The target is a bacterial resolvase/invertase-type recombinase catalytic domain-containing protein.

Target sequence: MNIGYARVSTSGQDLELQRQLLTQSGCARIFEEKISGAKMERPELMRLLDHLRPGDVVVVSRLDRLARSTIDLLSIAEQLNRLGAGLQSLSEPWLSFSEDDRTI

Starting antibody Fv, numbered sequentially along each chain: VH: QVQLQESGPGLVAPSQSLSITCTVSGFSLTRYNVNWVRQPPGKGLEWLGMILKNGEIFYNSALKSRLSISKDNSKSQVFLKMNSLHTDDTARYYCARLKFLAFDYWGQGTTVTVSS VL: DIVLTQSPASLSASVGETVTITCRASGNVYDLLAWYQQKQGKSPQLLVYYADILADGVPSRFSGSGSGTQYSLKINSLQPDDFGSYYCQHLAESPLTFGGGTKLEIK

Structure prediction before any mutation:
């Protein structure tokens, strides 16, 4: 199942565009956040991760919507791999992370 | 275990076409993207294009009119074709696997010389 | 197309020195930047991805840093085995261009 994640810091227009792209890509559900400033809490991302099942694919419009830092990326990637889930970015379709790719 | 190996013609005349085959083992072309890169003698790396696991293809815009990339998933082979060769196309040609964020495995490359 | 400009184009240094190679992008690459080492006559090998993550088996004396349009590869305590060419590459948009390279020669 494709599950979308959208995030902006300031603009509702960017969130609507992300939602449209994720819906067009076939996401069955989309989790959305608006986080301003340097705050790193992401309750909707945490809810998304709690809903994942093996074989699910997390879809983002761009990779930086998901991870702001290297520590974030490694943590999220490890959790997705442990859950048997994949990752796909719509703006960088060549970037992928499948459930079989434990290390890079 | 993961291996990529390029096979090409060696010597090709100008104006002719180049065909190179990348044979992969230790992974499936249905799960990983493969890229083509070349390196002229004594020069830097030039990205040529890629074919994604789903079959989508991207080309270097400067070379797009002359390039064709395809693959055969069942034979574990990726193909590069370049038309209308010039001596400037003399280079070592590599295929490389894209895993998530980088090219983690490269073939040894095959040298193609374009000369009369 | 995003252009990557590496500096310096060539560099001489002694064993034990620390060197830094820079890669400047003509547009934001969002940390989607990798570094490769290429020894004479060999294929490139991955050193760093996502700007600052070391690939498996790469010695900890290598480190990547940077963000946005400015990135660096640092090599602490140079060893004789470190000479060769270094390339940055971005993966932020097609084409996935490389920098022009930096040739590192050991004095």
């Amino acid at each position: 199942m494709n599950i979308g994640y959208a995030r902006v810091s300031t603009s509702g227009q960017d969130l609507e565009l992300q939602r449209q792209l994720l819906t067009q890509s076939g996401c069955a559900r989309i989790f959305e956040e608006k986080i301003s400033g340097a705050k790193m809490e992401r309750p909707e991302l945490m809810r998304l991760l709690d809903h994942l099942r093996p074989g699910d694919v997390v879809v983002v419009s761009r990779l930086d919507r998901l991870a702001r830092s290297t520590i974030d990326l490694l943590s999220i990637a490890e959790q997705l791999n442990r859950l048997g889930a994949g990752l796909q970015s719509l703006s960088e379709p060549w970037l992928s992370f499948s459930e079989d790719d434990r290390t890079i | 275990q993961v291996q990529l190996q390029e096979s090409g013609p060696g010597l090709v005349a100008p104006s002719q076409s180049l065909s190179i085959t990348c044979t992969v083992s230790g992974f499936s072309l249905t799960r990983y993207n493969v890229n083509w890169v070349r390196q002229p003698p004594g020069k830097g790396l030039e990205w040529l294009g890629m074919i994604l696991k789903n079959g989508e293809i991207f080309y270097n815009s400067a070379l797009k009119s002359r390039l064709s990339i395809s693959k055969d998933n069942s034979k574990s082979q990726v193909f590069l074709k370049m038309n209308s060769l010039h001596t400037d196309d003399t280079a070592r040609y590599y295929c490389a696997r894209l895993k998530f964020l980088a090219f983690d495995y490269w073939g040894q490359g095959t040298t193609v010389t374009v000369s009369s | 197309d995003i252009v990557l400009t590496q500096s310096p184009a060539s560099l001489s240094a002694s064993v034990g020195e620390t060197v830094t190679i820079t890669c400047r992008a003509s547009g934001n690459v969002y940390d989607l930047l990798a570094w490769y080492q290429q020894k004479q006559g060999k294929s490139p090998q991955l050193l760093v991805y996502y700007a600052d993550i070391l690939a498996d088996g790469v010695p900890s004396r290598f480190s990547g840093s940077g963000s946005g349009t400015q990135y660096s590869l640092k090599i602490n305590s140079l060893q004789p085995d470190d000479f060769g060419s270094y390339y940055c590459q971005h993966l932020a948009e097609s084409p996935l261009t490389f920098g022009g390279g930096t040739k590192l020669e050991i004095k």

All structures and binding outcomes here are computed predictions, untested by experiment.

Here's the takeaway for VH F100Y + VL L32N + VL Y49F: predicted binding deteriorates. In CDR-H3, VH F100 lies against target L73, L87, S96, F97 and I104, whereas tyrosine keeps only F97, perhaps because its hydroxyl suits this oily patch poorly. VL N32 trades nonpolar contact with target E92 and L95 for a hydrogen bond to E92, and framework VL F49 makes no steady contact. The blame cannot be apportioned, and the starting design remains the reference.

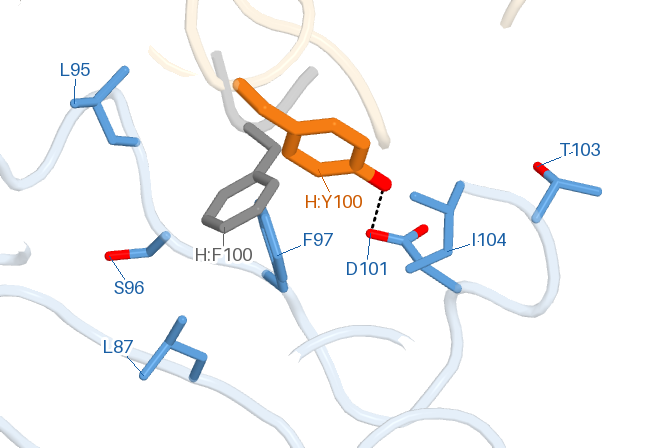
VH F100Y near target L87, F97 and I104, with the old side chain gray, the new one orange and target residues blue. These views use one predicted model apiece and draw its polar contacts as dashes; a bond that most other predictions lack is treated as absent in the text.

With VH R31K, the binder is predicted to grip the target about the same. Lysine preserves the CDR-H1 salt bridge to target D100 but drops the hydrogen bond to target S98, which appears dispensable. The mutation is not kept.

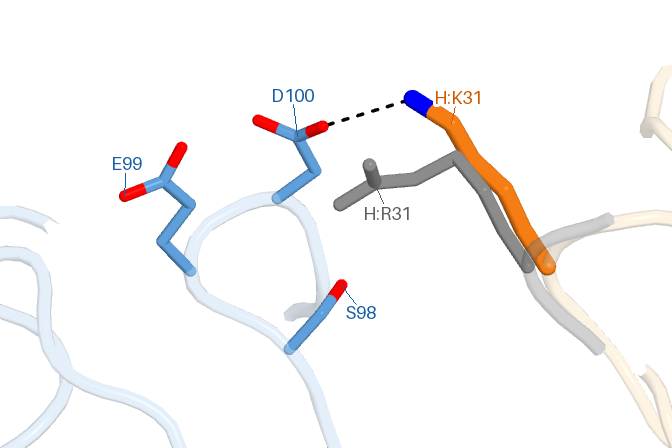
VH R31K beside target S98, E99 and D100.

The expected effect of VL Y30R on affinity is beneficial. Like the tyrosine, this CDR-L1 arginine rests against target R62, but it adds a salt bridge to target E92, which plausibly outweighs having two positive charges close together. VH K53 also gains a hydrogen bond to target S98. This design becomes the reference.

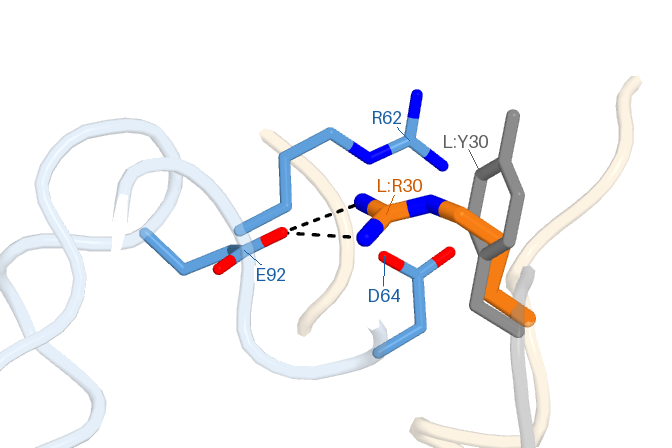
VL Y30R with target R62, D64 and E92.

Modelled affinity after VL I53L is essentially unchanged. Both isomers touch target T70 and L74 from CDR-L2, suggesting that this helical surface accepts either branching pattern. The reference keeps isoleucine.

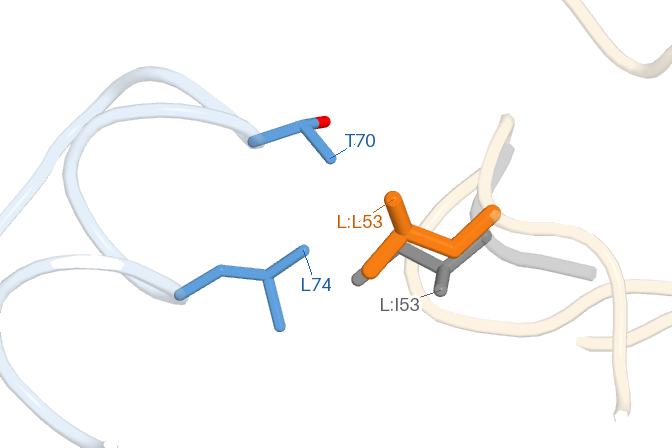
VL I53L beside target T70 and L74.

For VH F100I + VL R30E + VL D52E, the takeaway is that predicted binding deteriorates sharply. The smaller VH I100 no longer reaches target L63, L73 or L87. Charge reversal at VL 30 removes the bridge to target E92 and places an acid near target D64, while VL E52 touches target T70 without the former hydrogen bond. Lost packing and repulsion may both contribute, and the reference stands.

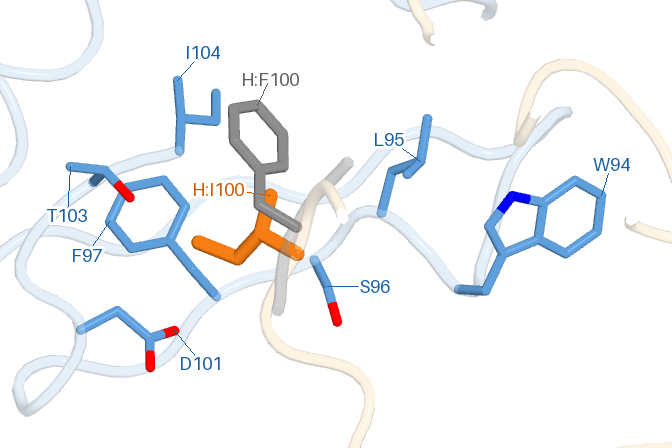
VH F100I among target L95, S96, F97 and I104.

With VH K53R + VH I57L + VH F58Y, all in CDR-H2, the modelled grip is about the same. VH R53 leans on target S98 in place of lysine's hydrogen bonds to S96 and S98. VH Y58 retains target W94 but loses P93, and VH 57 has no lasting contact in either form. None is carried forward from this design.

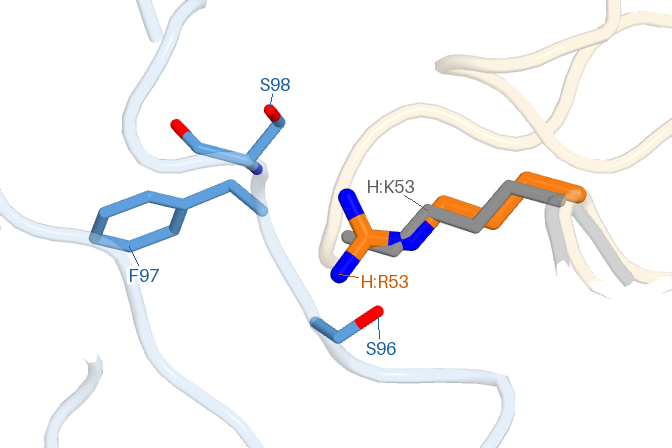
VH K53R next to target S96, F97 and S98.

The computed effect of VH R31I + VL Y50S on affinity is beneficial. VH I31 gives up the salt bridge and instead lies along target S98, D100 and D101. In CDR-L2, VL S50 keeps target T70 and releases L73, while VH F100 gains target A77 and VL Y49 gains target L74. Removing a bulky ring may let its neighbours settle against the helix, although neither mutation is tested alone. Both enter the reference.

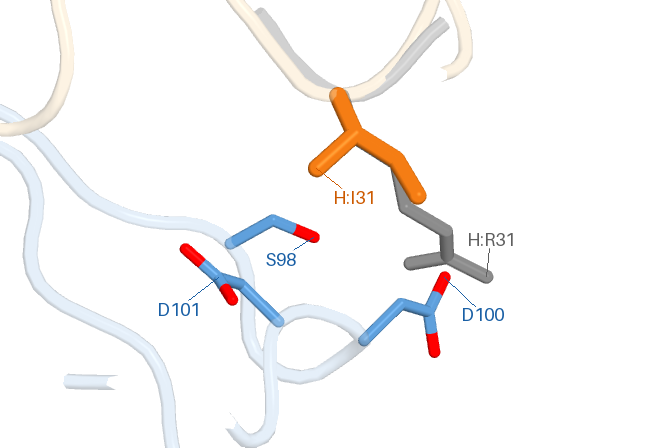
VH R31I alongside target S98, D100 and D101.

Predicted affinity after VH Y32D + VH K53R + VL D52T is improved. VH R53 exchanges a hydrogen bond to target S96 for contact with F97 and S98, and VL T52 loses a marginal contact with target T70. VH D32 replaces a hydrogen bond to target D101 with a seemingly unfavorable meeting of acids, yet VH K99 now forms a salt bridge to that same D101. The contacts single out no one cause, and all three mutations join the reference.

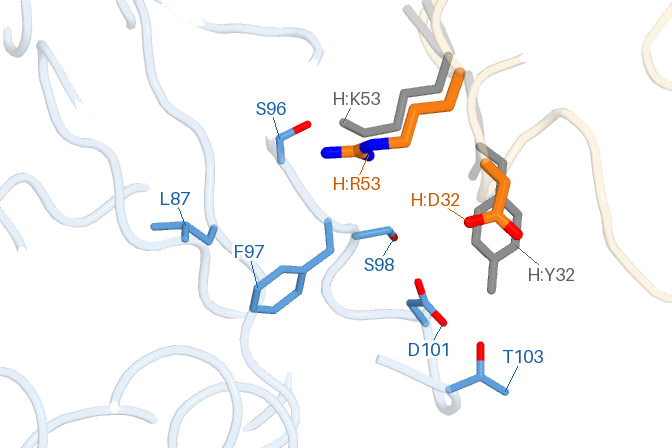
VH K53R and VH Y32D near target F97, S98 and D101.

The takeaway for VH I31V + VL L91A is a large drop in predicted binding. VH V31 keeps target D101 but loses D100. In CDR-L3, VL A91 preserves the backbone hydrogen bond to target W94 but no longer reaches L95. Both side chains are shorter, so looser packing is a likely explanation. Neither is kept.

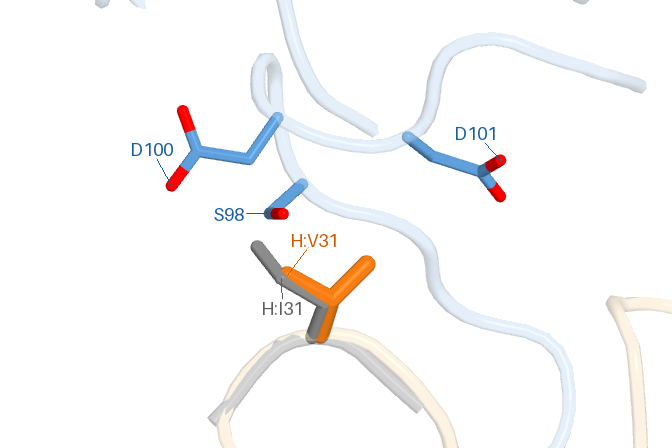
VH I31V beside target S98, D100 and D101.

With VH L101I + VL L32R, the binder is expected to grip the target less well. VH L101 sits against target L74 and L95, which isoleucine only grazes. VL R32 retains target L95 and adds L63, but brings a charge to a nonpolar patch, and VH F100 loses target L73 and L74. Either mutation could disturb this cluster of leucines, and the reference is retained.

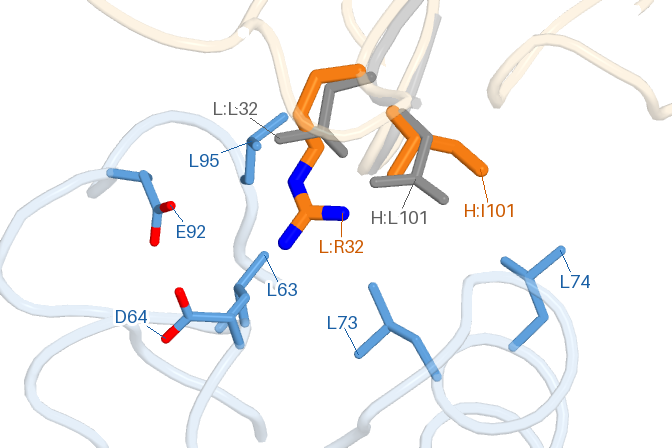
VL L32R and VH L101I among target L63, L73, L74 and L95.

No effect on affinity is expected from VH F58Y alone. The ring again keeps target W94 and loses P93, suggesting that a hydroxyl is tolerated beside the tryptophan. The reference keeps phenylalanine.

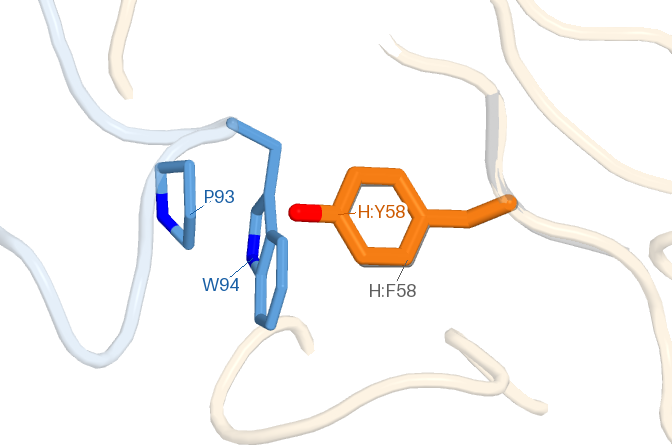
VH F58Y with target P93 and W94.

Computed affinity after VH F58V + VL L32D + VL S50A is greatly reduced. VH V58 loses both target P93 and W94, VL D32 only brushes target L95, and VL A50 lacks the backbone hydrogen bond to target T70. CDR-H3 also sheds contacts with target L87, S96 and L95. The loss probably reflects several patches weakening together, and the design is set aside.

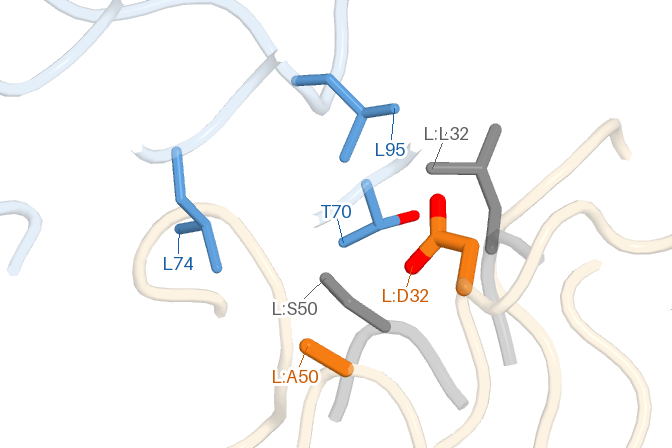
VL S50A and VL L32D near target T70, L74 and L95.

Here's the takeaway for VH R53A + VH F58Y: modelled binding deteriorates. Alanine cannot reach target F97 and S98 as arginine does, and VH Y58 touches only target P93. The binder shifts, and the salt bridge between VH K99 and target D101 disappears. Because VH F58Y alone is neutral, removing the arginine is the likelier cause. The reference stands.

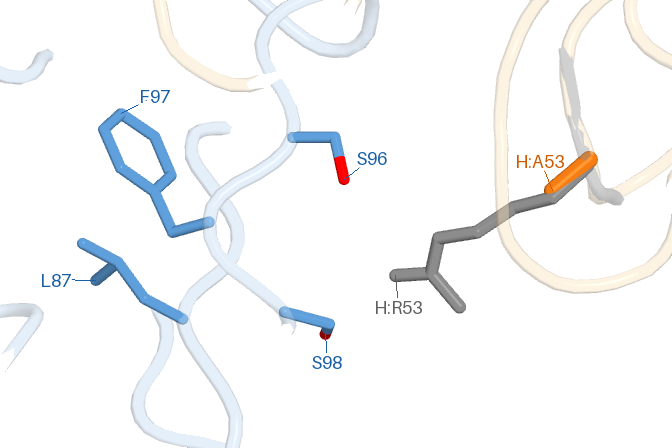
VH R53A beside target S96, F97 and S98.

With VH M50F + VH L101F, the predicted grip is far worse. In the reference, VH M50 in CDR-H2 meets target W94, and VH L101 meets target L74 and L95. Two added rings may overcrowd these sites, but the complex cannot be modelled reliably, so there are no new contacts to support that explanation. Both mutations are dropped.

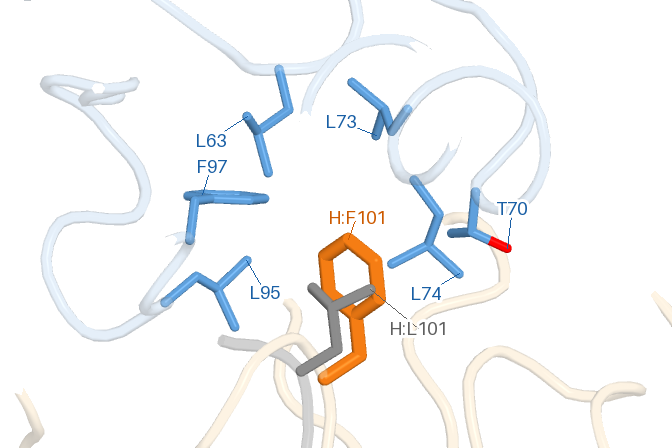
VH L101F among target L73, L74, L95 and F97.

The expected effect of VL A92M on affinity is detrimental. Alanine and methionine alike only skim target E92 and W94 from CDR-L3, so the local contacts do not explain the result. Farther away, some contacts form and others lapse, including the hydrogen bond from VH K99 to target T103. Alanine stays.

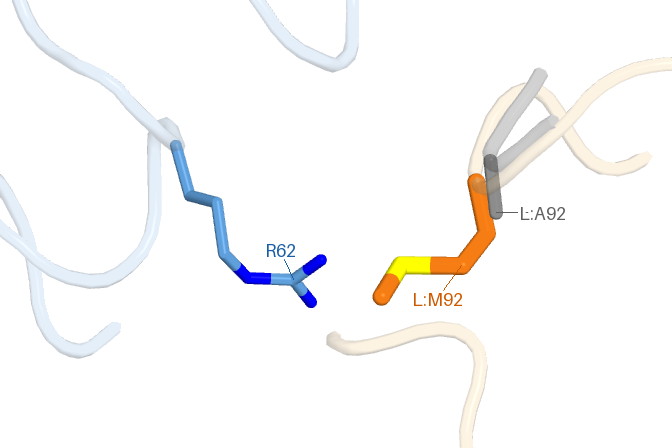
VL A92M with target R62.

Predicted affinity after VL S94K is about the same. Either CDR-L3 residue touches target W94, lysine presumably through its aliphatic stem. VH F58 loses its contact with that tryptophan while VL D31 gains one with target T70. The mutation is not adopted.

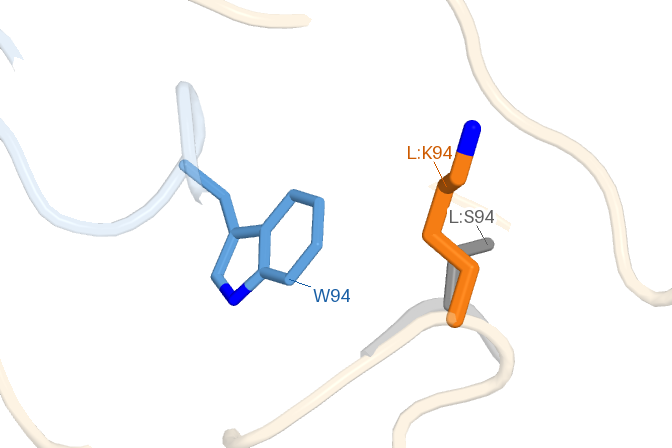
VL S94K beside target W94.

The best design overall carries VH R31I + VH Y32D + VH K53R and VL Y30R + VL Y50S + VL D52T. It is predicted to bind far better than the start, with a confidently modelled interface.

Final sequence: VH: QVQLQESGPGLVAPSQSLSITCTVSGFSLTIDNVNWVRQPPGKGLEWLGMILRNGEIFYNSALKSRLSISKDNSKSQVFLKMNSLHTDDTARYYCARLKFLAFDYWGQGTTVTVSS VL: DIVLTQSPASLSASVGETVTITCRASGNVRDLLAWYQQKQGKSPQLLVYSATILADGVPSRFSGSGSGTQYSLKINSLQPDDFGSYYCQHLAESPLTFGGGTKLEIK

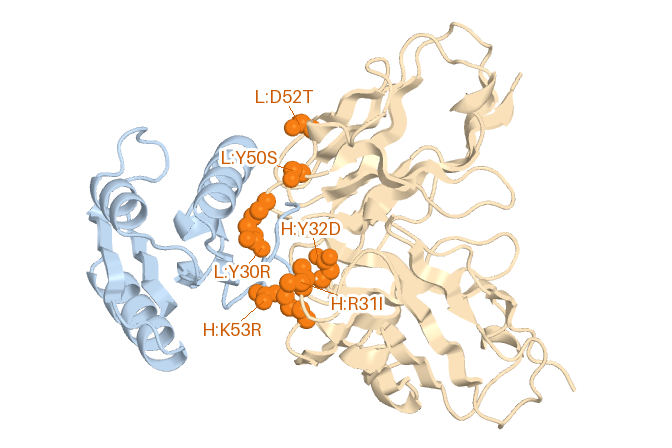
The whole final complex, with the target pale blue, the binder pale orange and side chains that differ from the start as orange spheres.

The predictions favor a closely fitted hydrophobic core around target W94, L95, F97 and the helix bearing L73 and L74. That means phenylalanine at VH 100 and leucines at VH 101, VL 32 and VL 91, although the evidence at these positions comes from combined mutations. Target W94 is enclosed by nonpolar side chains, including VH M50, L52 and L98 and VL L96, with hydrogen bonds from VH N33 and the VL L91 backbone. Either phenylalanine or tyrosine serves at VH 58.

Around that core, the predictions favor arginine at VL 30 to pair with target E92, and arginine at VH 53 to lie along target F97 and S98, the latter in the company of VH D32 and VL T52. Isoleucine at VH 31 is favored together with a small serine at VL 50. The changes to avoid are those seen in designs with weaker predicted binding: polar or charged groups at VH 100 or VL 32, shortened or enlarged core side chains, an acid at VL 30, alanine at VH 53 and methionine at VL 92.